Substitutions in a helical minibinder against a cupin domain

The starting design is a helical minibinder of 88 residues that rests its first two helices against a cupin type-2 domain-containing protein. No binding was measured: every structure and outcome here is a computational prediction.

Target sequence: MKPINVKEKFKSFKAQWSPHQIAVVDNMQVLLAKLKDEFVWHKHEQEDELFFVQKGTLEMHFRDSIEIVNQGEIIVVPKGVEHCPKTQNGEEVHVLLFEKLDTKHTGNVIDKKTKTHYPKI

Starting binder sequence: GLSEEERRRLDQIFRWRLPMLQEAQKRGDMSRVEELMEMMFEEYGGSPQELAEYLASRVDGLSYEEAARILERFAEEAAREAEERRNQ

Folding the sequences together gives this model.
């Protein structure tokens, strides 16, 4: 097993809002993503989702609050909690995500036979 | 057409951009629709017609004809740029 350099992995793709898998840990996966501007309001009914900010500043909007997540900080969004990730001033924010394998965009139940098709880097 | 396994692959790859595209389409923000579709086309790397069929099947209110028109334009632009580089 060889170490994974996260900073170097970010150099391997440019697409924004496109999760890229760098590792699998048991039934969880580690994804990298580049975020810019704002996503949509959404929630995952069946899984928590961890965001670890690698570069920039993430604004995590909840319906009743806004949490600022700085570089080097994490935030865990519990299942069922509606949220909307945002960035400001045209800044591209780099995040590492930790979540269950086989997550569909609406948080579907994991099927034993389901395989991930995320781009792997 | 794309197989069901290929469609599931695209659902995972585009899991974030599909809901963004749906919201933009719902609002009538065509500038944003085209921006998102260009990003998806660049990542897809395949036939604009296949991607158009896929997107029309996943995004309410987006017709195949409209999606194909947009994606074929991006494909023509990419092909023109590639030809110019080969002729240098």

On the binder's first helix, Trp16 sits among the target's Trp17, Pro19, Ala33, Leu35, Phe39 and Leu97, with the binder's Met20 beside it. Binder Arg15 forms salt bridges to target Glu49 and Glu99, while the second helix meets a target loop at Gln16 and Ser18. Each variant is built on, and compared with, the running best, which is initially this design.

The first variant is W16E/R17S/M20W/E43W. Besides Trp16, it replaces Met20, which lies against target Trp17 and Phe39, and Arg17 and Glu43, which both hydrogen bond to target Ser18. These substitutions render the binder far less potent in the prediction. No reliable bound arrangement emerges. Putting a carboxylate in a hydrophobic pocket is probably costly, although the four changes cannot be separated.

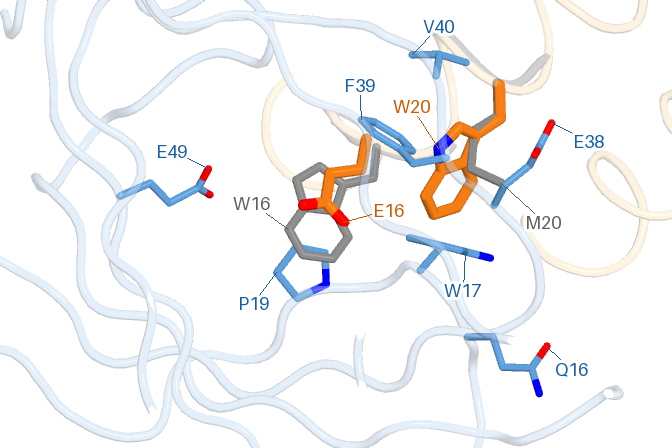
W16E and M20W overlaid on the earlier pose near target Trp17, Pro19 and Phe39, with old side chains gray, new ones orange and target residues blue. Here and below, any dashes link polar atoms that lie close in one sampled model; the discussion ignores those that don't recur across predictions.

In R32Q/M39W/E43A, the outgoing Arg32 grazes target Trp17 and Glu38, Met39 rests on target Gln16, and Glu43 bonds to target Ser18. Predicted affinity falls far below that of the running best. The binder cannot be placed with confidence. Alanine cannot make the side-chain hydrogen bond, and tryptophan may crowd the loop.

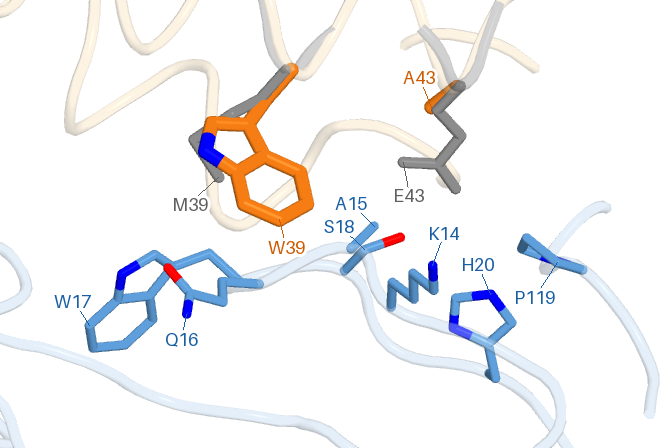
E43A and M39W overlaid on the earlier pose near target Gln16, Trp17 and Ser18.

R8K/Q12S/R32M alters two arginines at the fringe of the interface, along with Gln12, which hydrogen bonds to target Asp102 and lies against target His117. Placed in the running best, it shifts predicted binding very unfavorably. No dependable pose remains, and the modest contacts given up do not explain so large a loss.

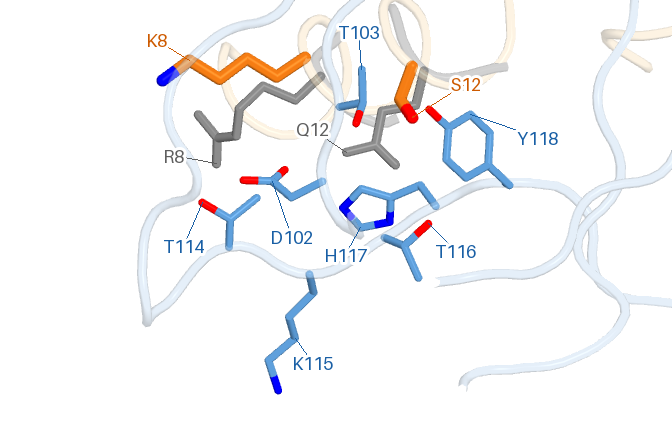
Q12S and R8K overlaid on the earlier pose near target Asp102 and His117.

R15Q/E43K replaces Arg15, which contacts target Tyr118 as well as the two glutamates, and Glu43, the partner of target Ser18. With it in place, the binder is predicted to underperform the running best by a wide margin. Its position on the target becomes uncertain. Glutamine cannot form salt bridges, a plausible cost, but the charge reversal at 43 may also contribute.

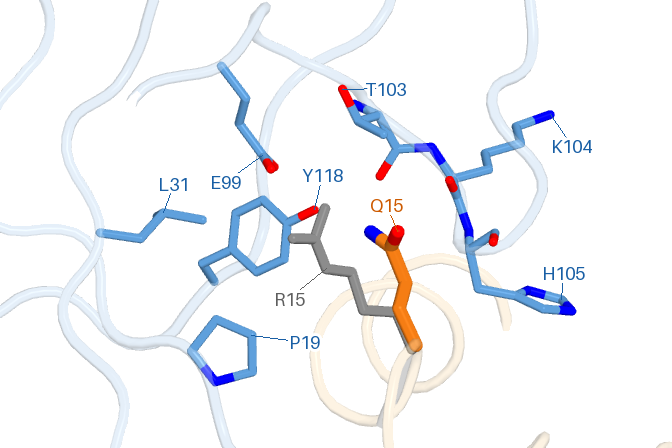
R15Q overlaid on the earlier pose near target Glu99 and Tyr118.

E23D/E35Y shortens Glu23, which touches target Val40, and replaces Glu35, which has no lasting target contact. Were the binder to take on both, the predicted result would be improved binding. Asp23 still touches target Val40, and Tyr35 hydrogen bonds to target Gln16. Binder Arg32 gains a bond to the backbone of target Glu38, while binder Arg9 leaves target His117. The added hydrogen bonds may explain the gain, and this variant becomes the running best.

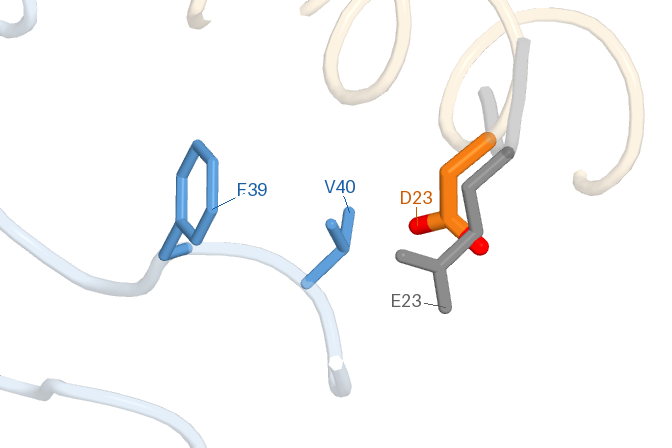
E23D beside target Phe39 and Val40.

M20E/M30P changes Met20, lying against target Trp17 and Phe39, and Met30, which makes no steady contact. The pair renders the binder much less potent in the model. No convincing complex forms. A charge suits those aromatic rings poorly, and proline may disrupt the second helix, so either could be responsible.

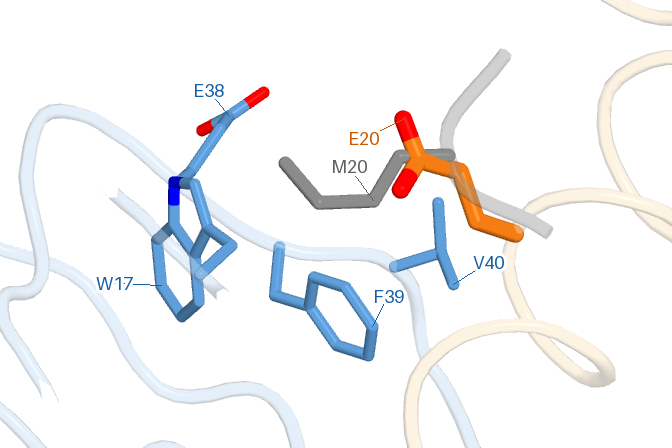
M20E near target Trp17 and Phe39.

In R15K/R17H/E43Y, the outgoing Arg15 now pairs with target Asp102 and bonds to target Thr116 and Tyr118, while Arg17 and Glu43 both bond to target Ser18. Computed affinity drops sharply relative to the running best. The pose is unresolved. Lysine keeps the charge but offers fewer hydrogen bonds than arginine, and the new rings may fit poorly against the loop.

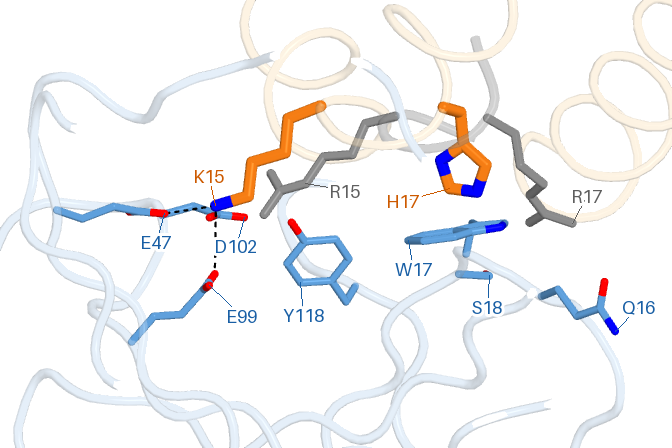
R15K and R17H near target Trp17, Ser18, Asp102 and Tyr118.

M39D replaces only the methionine resting on target Gln16. Placed in the running best, it shifts predicted binding unfavorably. Asp39 makes no steady contact, and the hydrogen bonds from binder Arg32 and Tyr35 disappear. The first helix gains contacts with target His117, and binder Arg15 trades target Asp102 for Glu49. A long, nonpolar side chain at 39 probably helps seat the second helix.

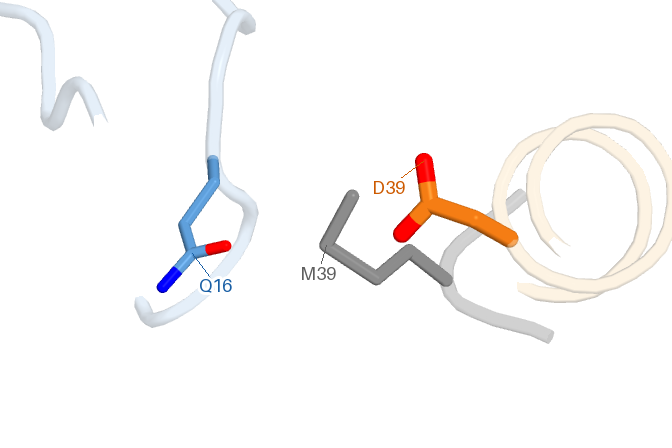
M39D beside target Gln16.

Next comes Q12G/I13L/R17Q/D60P. Gln12 currently touches target Thr116, Ile13 grazes target Ser18 and Pro119, Arg17 contacts target Trp17 and Ser18, and Asp60 lies in a loop without steady target contact. With these substitutions, the binder is predicted to outperform the running best. Leu13 settles against target Pro119, Gln17 bonds to the backbone of target Gln16 while still touching Trp17, and Gly12 just brushes target His117 and Tyr118. A closer fit of the first helix is a plausible reason, though no single substitution can be credited. All four are carried forward.

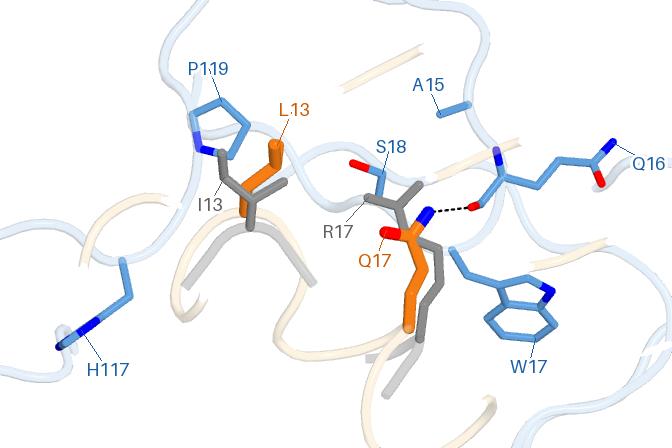
R17Q and I13L near target Gln16, Trp17 and Pro119.

E43T changes the glutamate that bonds to target Ser18 and now also touches target Ala15. Were the binder to adopt it, binding would be expected to improve. Thr43 keeps the hydrogen bond and also nestles against target Ser18. Binder Gln17 and Tyr35 gain packing on target Ser18 and Trp17, respectively, although binder Trp16 loses a bond to target Tyr118. The shorter side chain seems to let the loop lie closer, and it joins the running best.

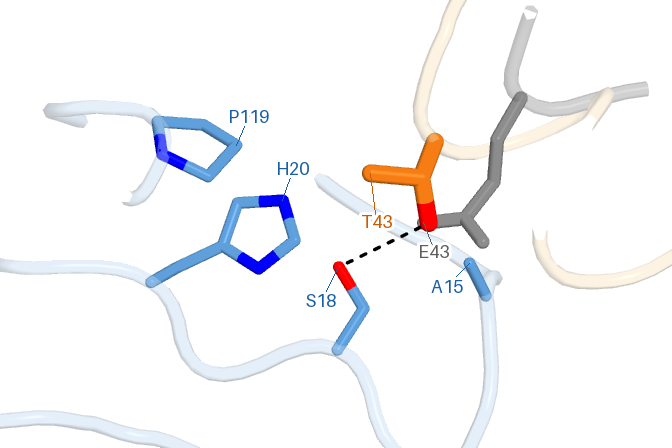
E43T beside target Ala15 and Ser18.

R7K/Q25Y changes two first-helix residues with no persistent target contact. It renders the binder neither more nor less potent, to judge from the prediction. Neither replacement engages the target, which probably explains the indifference, and the running best is unchanged.

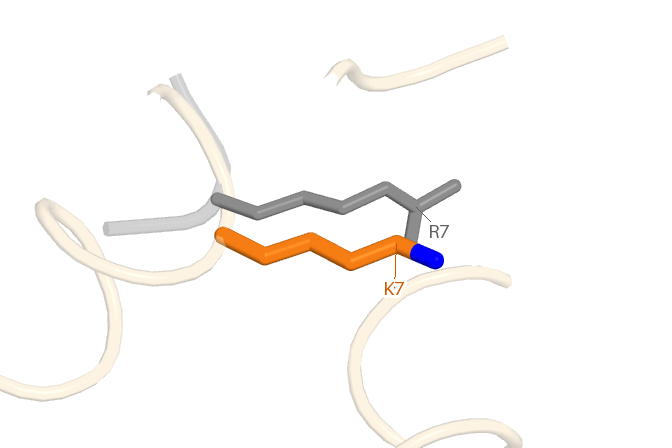
R7K, with no target residue close enough to be drawn.

Y35I removes the tyrosine that now hydrogen bonds to target Gln16 and Trp17 and lies against the latter. Predicted affinity decreases greatly relative to the running best. Ile35 has no steady contact, and binder Thr43 loses its bond to target Ser18, despite some new contacts elsewhere. Isoleucine lacks the reach, ring and hydroxyl of tyrosine, which together appear to hold the loop. This also suggests that Tyr35 contributed to the earlier gain from E23D/E35Y.

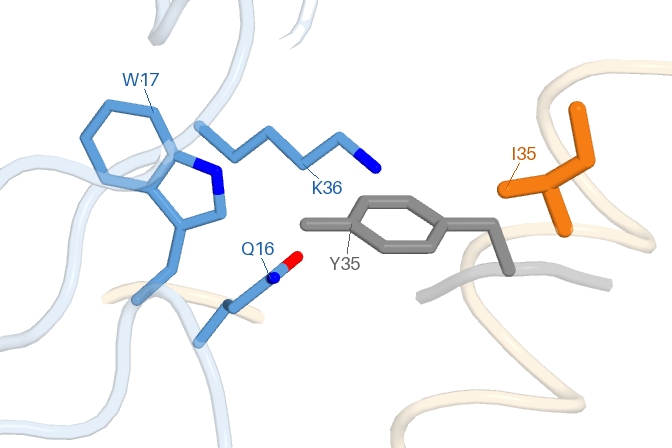
Y35I near target Gln16 and Trp17.

F74I replaces a fourth-helix phenylalanine that does not engage the target. Placed in the running best, it leaves predicted binding about where it was. Ile74 likewise stays clear of the target, and the loss of binder Thr43's packing on target Ser18 has little apparent effect. The variant is set aside.

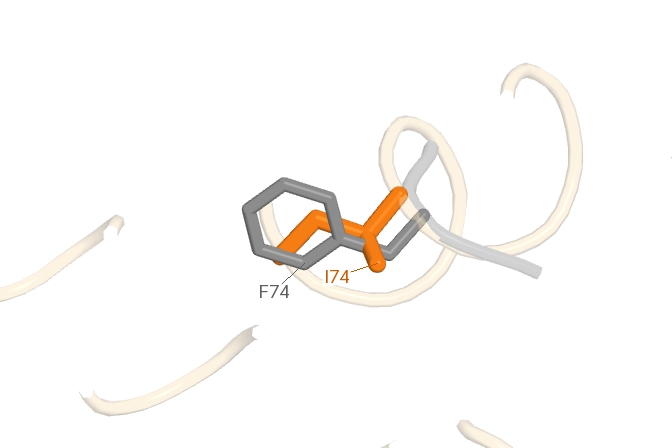
F74I, with no target residue near enough to show.

L13F/Q22M replaces Leu13, lying on target Pro119, and Gln22, which has no steady contact. With both in place, the binder underperforms the running best in the prediction. Phe13 touches target Tyr118 and Pro119, and its backbone bonds to that of target His117, but binder Thr43 loses hold of target Ser18. The ring may shift the binder, gaining contacts in one place at the expense of another.

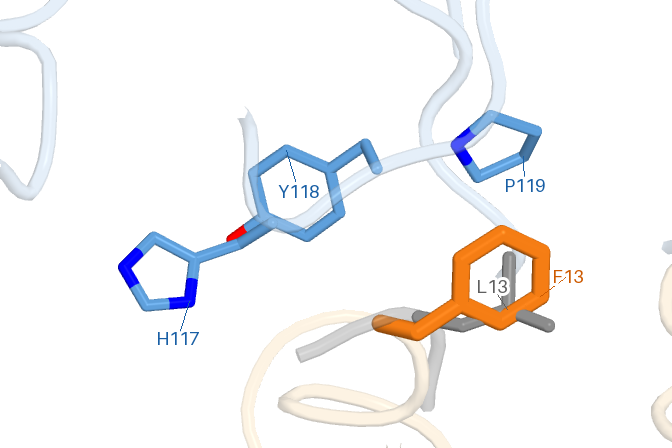
L13F near target His117, Tyr118 and Pro119.

R7K/E42L/F74I combines two substitutions seen before, both outside the interface, with one at Glu42, which only grazes target Lys14 and Ala15. Were the binder to take on all three, the computed result would be stronger binding. Leu42 lies against target Ala15, a natural nonpolar pairing. Because R7K and F74I appeared in neutral variants, E42L is the likeliest cause, though it is not tested alone. All three enter the running best.

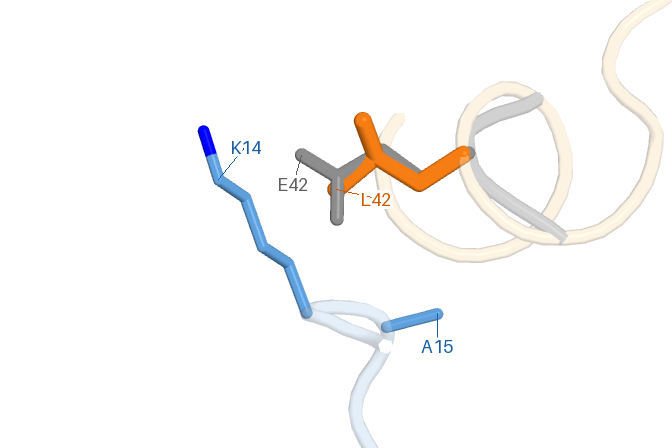
E42L beside target Lys14 and Ala15.

L13R/D23N/L42I changes the residues touching target Pro119, Val40 and Ala15, respectively. It renders the binder less potent in the model. Each replacement keeps its partner, and a like-charge approach between binder Arg85 and target Lys14 disappears, yet binder Thr43 parts from target Ser18. That separation may account for the decline, but which substitution causes it is unclear.

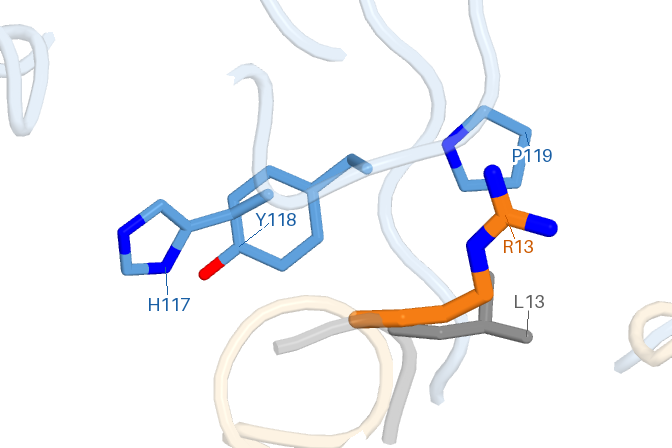
L13R near target His117, Tyr118 and Pro119.

In R8K/L13Y/Q17L/T43S, the outgoing Arg8 has no steady contact, Leu13 lies on target Pro119, Gln17 contacts target Gln16, Trp17 and Ser18, and Thr43 holds target Ser18. Predicted affinity decreases relative to the running best. Lys8 skims target Thr114 and Tyr13 stays on target Pro119. Leu17 retains only target Trp17, and Ser43 bonds to target Ser18 without packing against it. Losing glutamine's amide and threonine's methyl group probably loosens the grip on the loop.

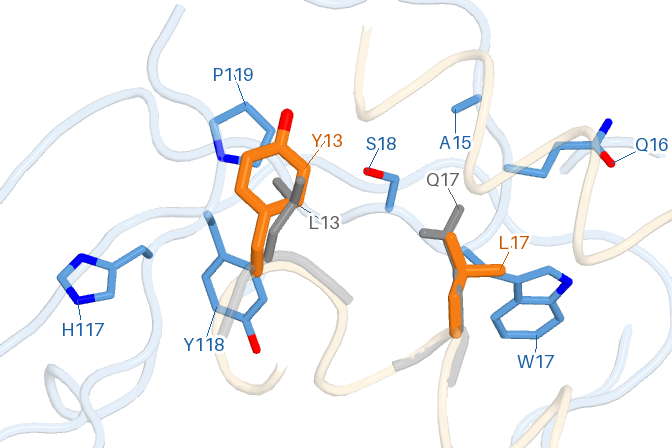
Q17L and L13Y near target Gln16, Trp17, Ser18 and Pro119.

L13N/L42M replaces the leucines on target Pro119 and Ala15. Placed in the running best, it shifts predicted binding strongly for the worse. Asn13 still touches target Pro119 and gains a backbone bond to target His117, Met42 reaches target Lys14 and Ala15, and binder Thr43 stops packing on target Ser18. Asparagine may suit proline's nonpolar ring poorly, but these contacts do not explain the size of the loss.

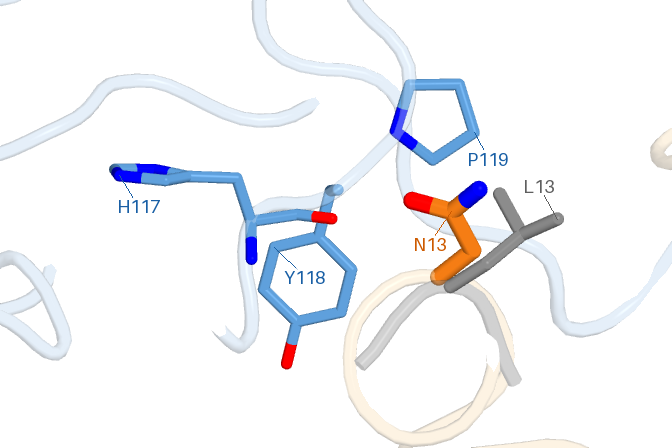
L13N near target His117, Tyr118 and Pro119.

W16Y/M20E/R32E changes Trp16 in the hydrophobic pocket, Met20 against target Trp17 and Phe39, and Arg32, which bonds to the backbone of target Glu38. With these in place, the binder is predicted to fall far short of the running best. No trustworthy pose is found. Tyrosine may fill the pocket less well, Glu20 again puts charge beside aromatic rings, and Glu32 could repel target Glu38.

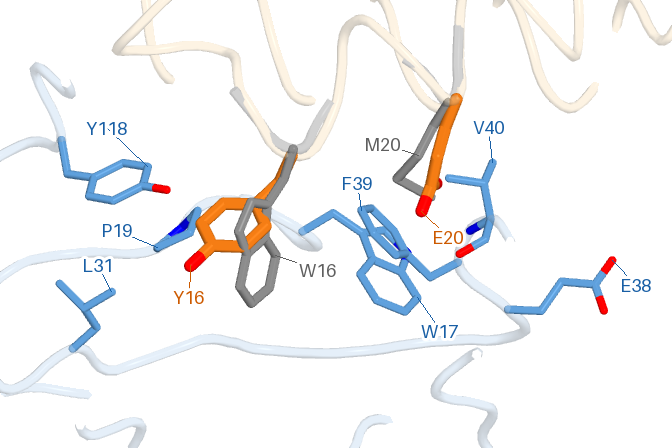
W16Y and M20E overlaid on the earlier pose near target Trp17, Pro19 and Phe39.

The best design overall carries R7K/Q12G/I13L/R17Q/E23D/E35Y/E42L/E43T/D60P/F74I. It is predicted to bind far better than the starting design, with a confidently modelled interface.

Final binder sequence: GLSEEEKRRLDGLFRWQLPMLQDAQKRGDMSRVEYLMEMMFLTYGGSPQELAEYLASRVPGLSYEEAARILERIAEEAAREAEERRNQ

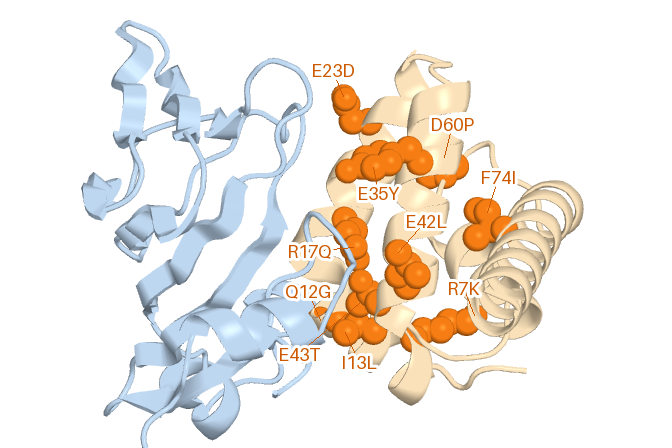
The final complex, with the target pale blue, the binder pale orange and side chains that differ from the start as orange spheres.

Against this target, the predictions favor a hydrophobic center, with binder Trp16 in the pocket lined by target Trp17, Pro19, Ala33, Leu35, Phe39 and Leu97, and binder Met20 alongside. On one flank, they favor arginine at binder position 15, pairing with target Asp102, and leucine at 13 on target Pro119. Variants changing these residues all fare worse, although always with other substitutions present.

The gains center on the target loop from Ala15 to Ser18. Single substitutions give the firmest evidence here, favoring a hydrogen-bonding aromatic residue at binder position 35, methionine over aspartate at 39, and a small threonine at 43. Glutamine at 17, bonding to the loop's backbone, and leucine at 42, against target Ala15, have support from combined variants. The predictions discourage acidic residues at binder positions 16, 20 and 39, and changes that add contacts elsewhere while pulling position 43 away from target Ser18.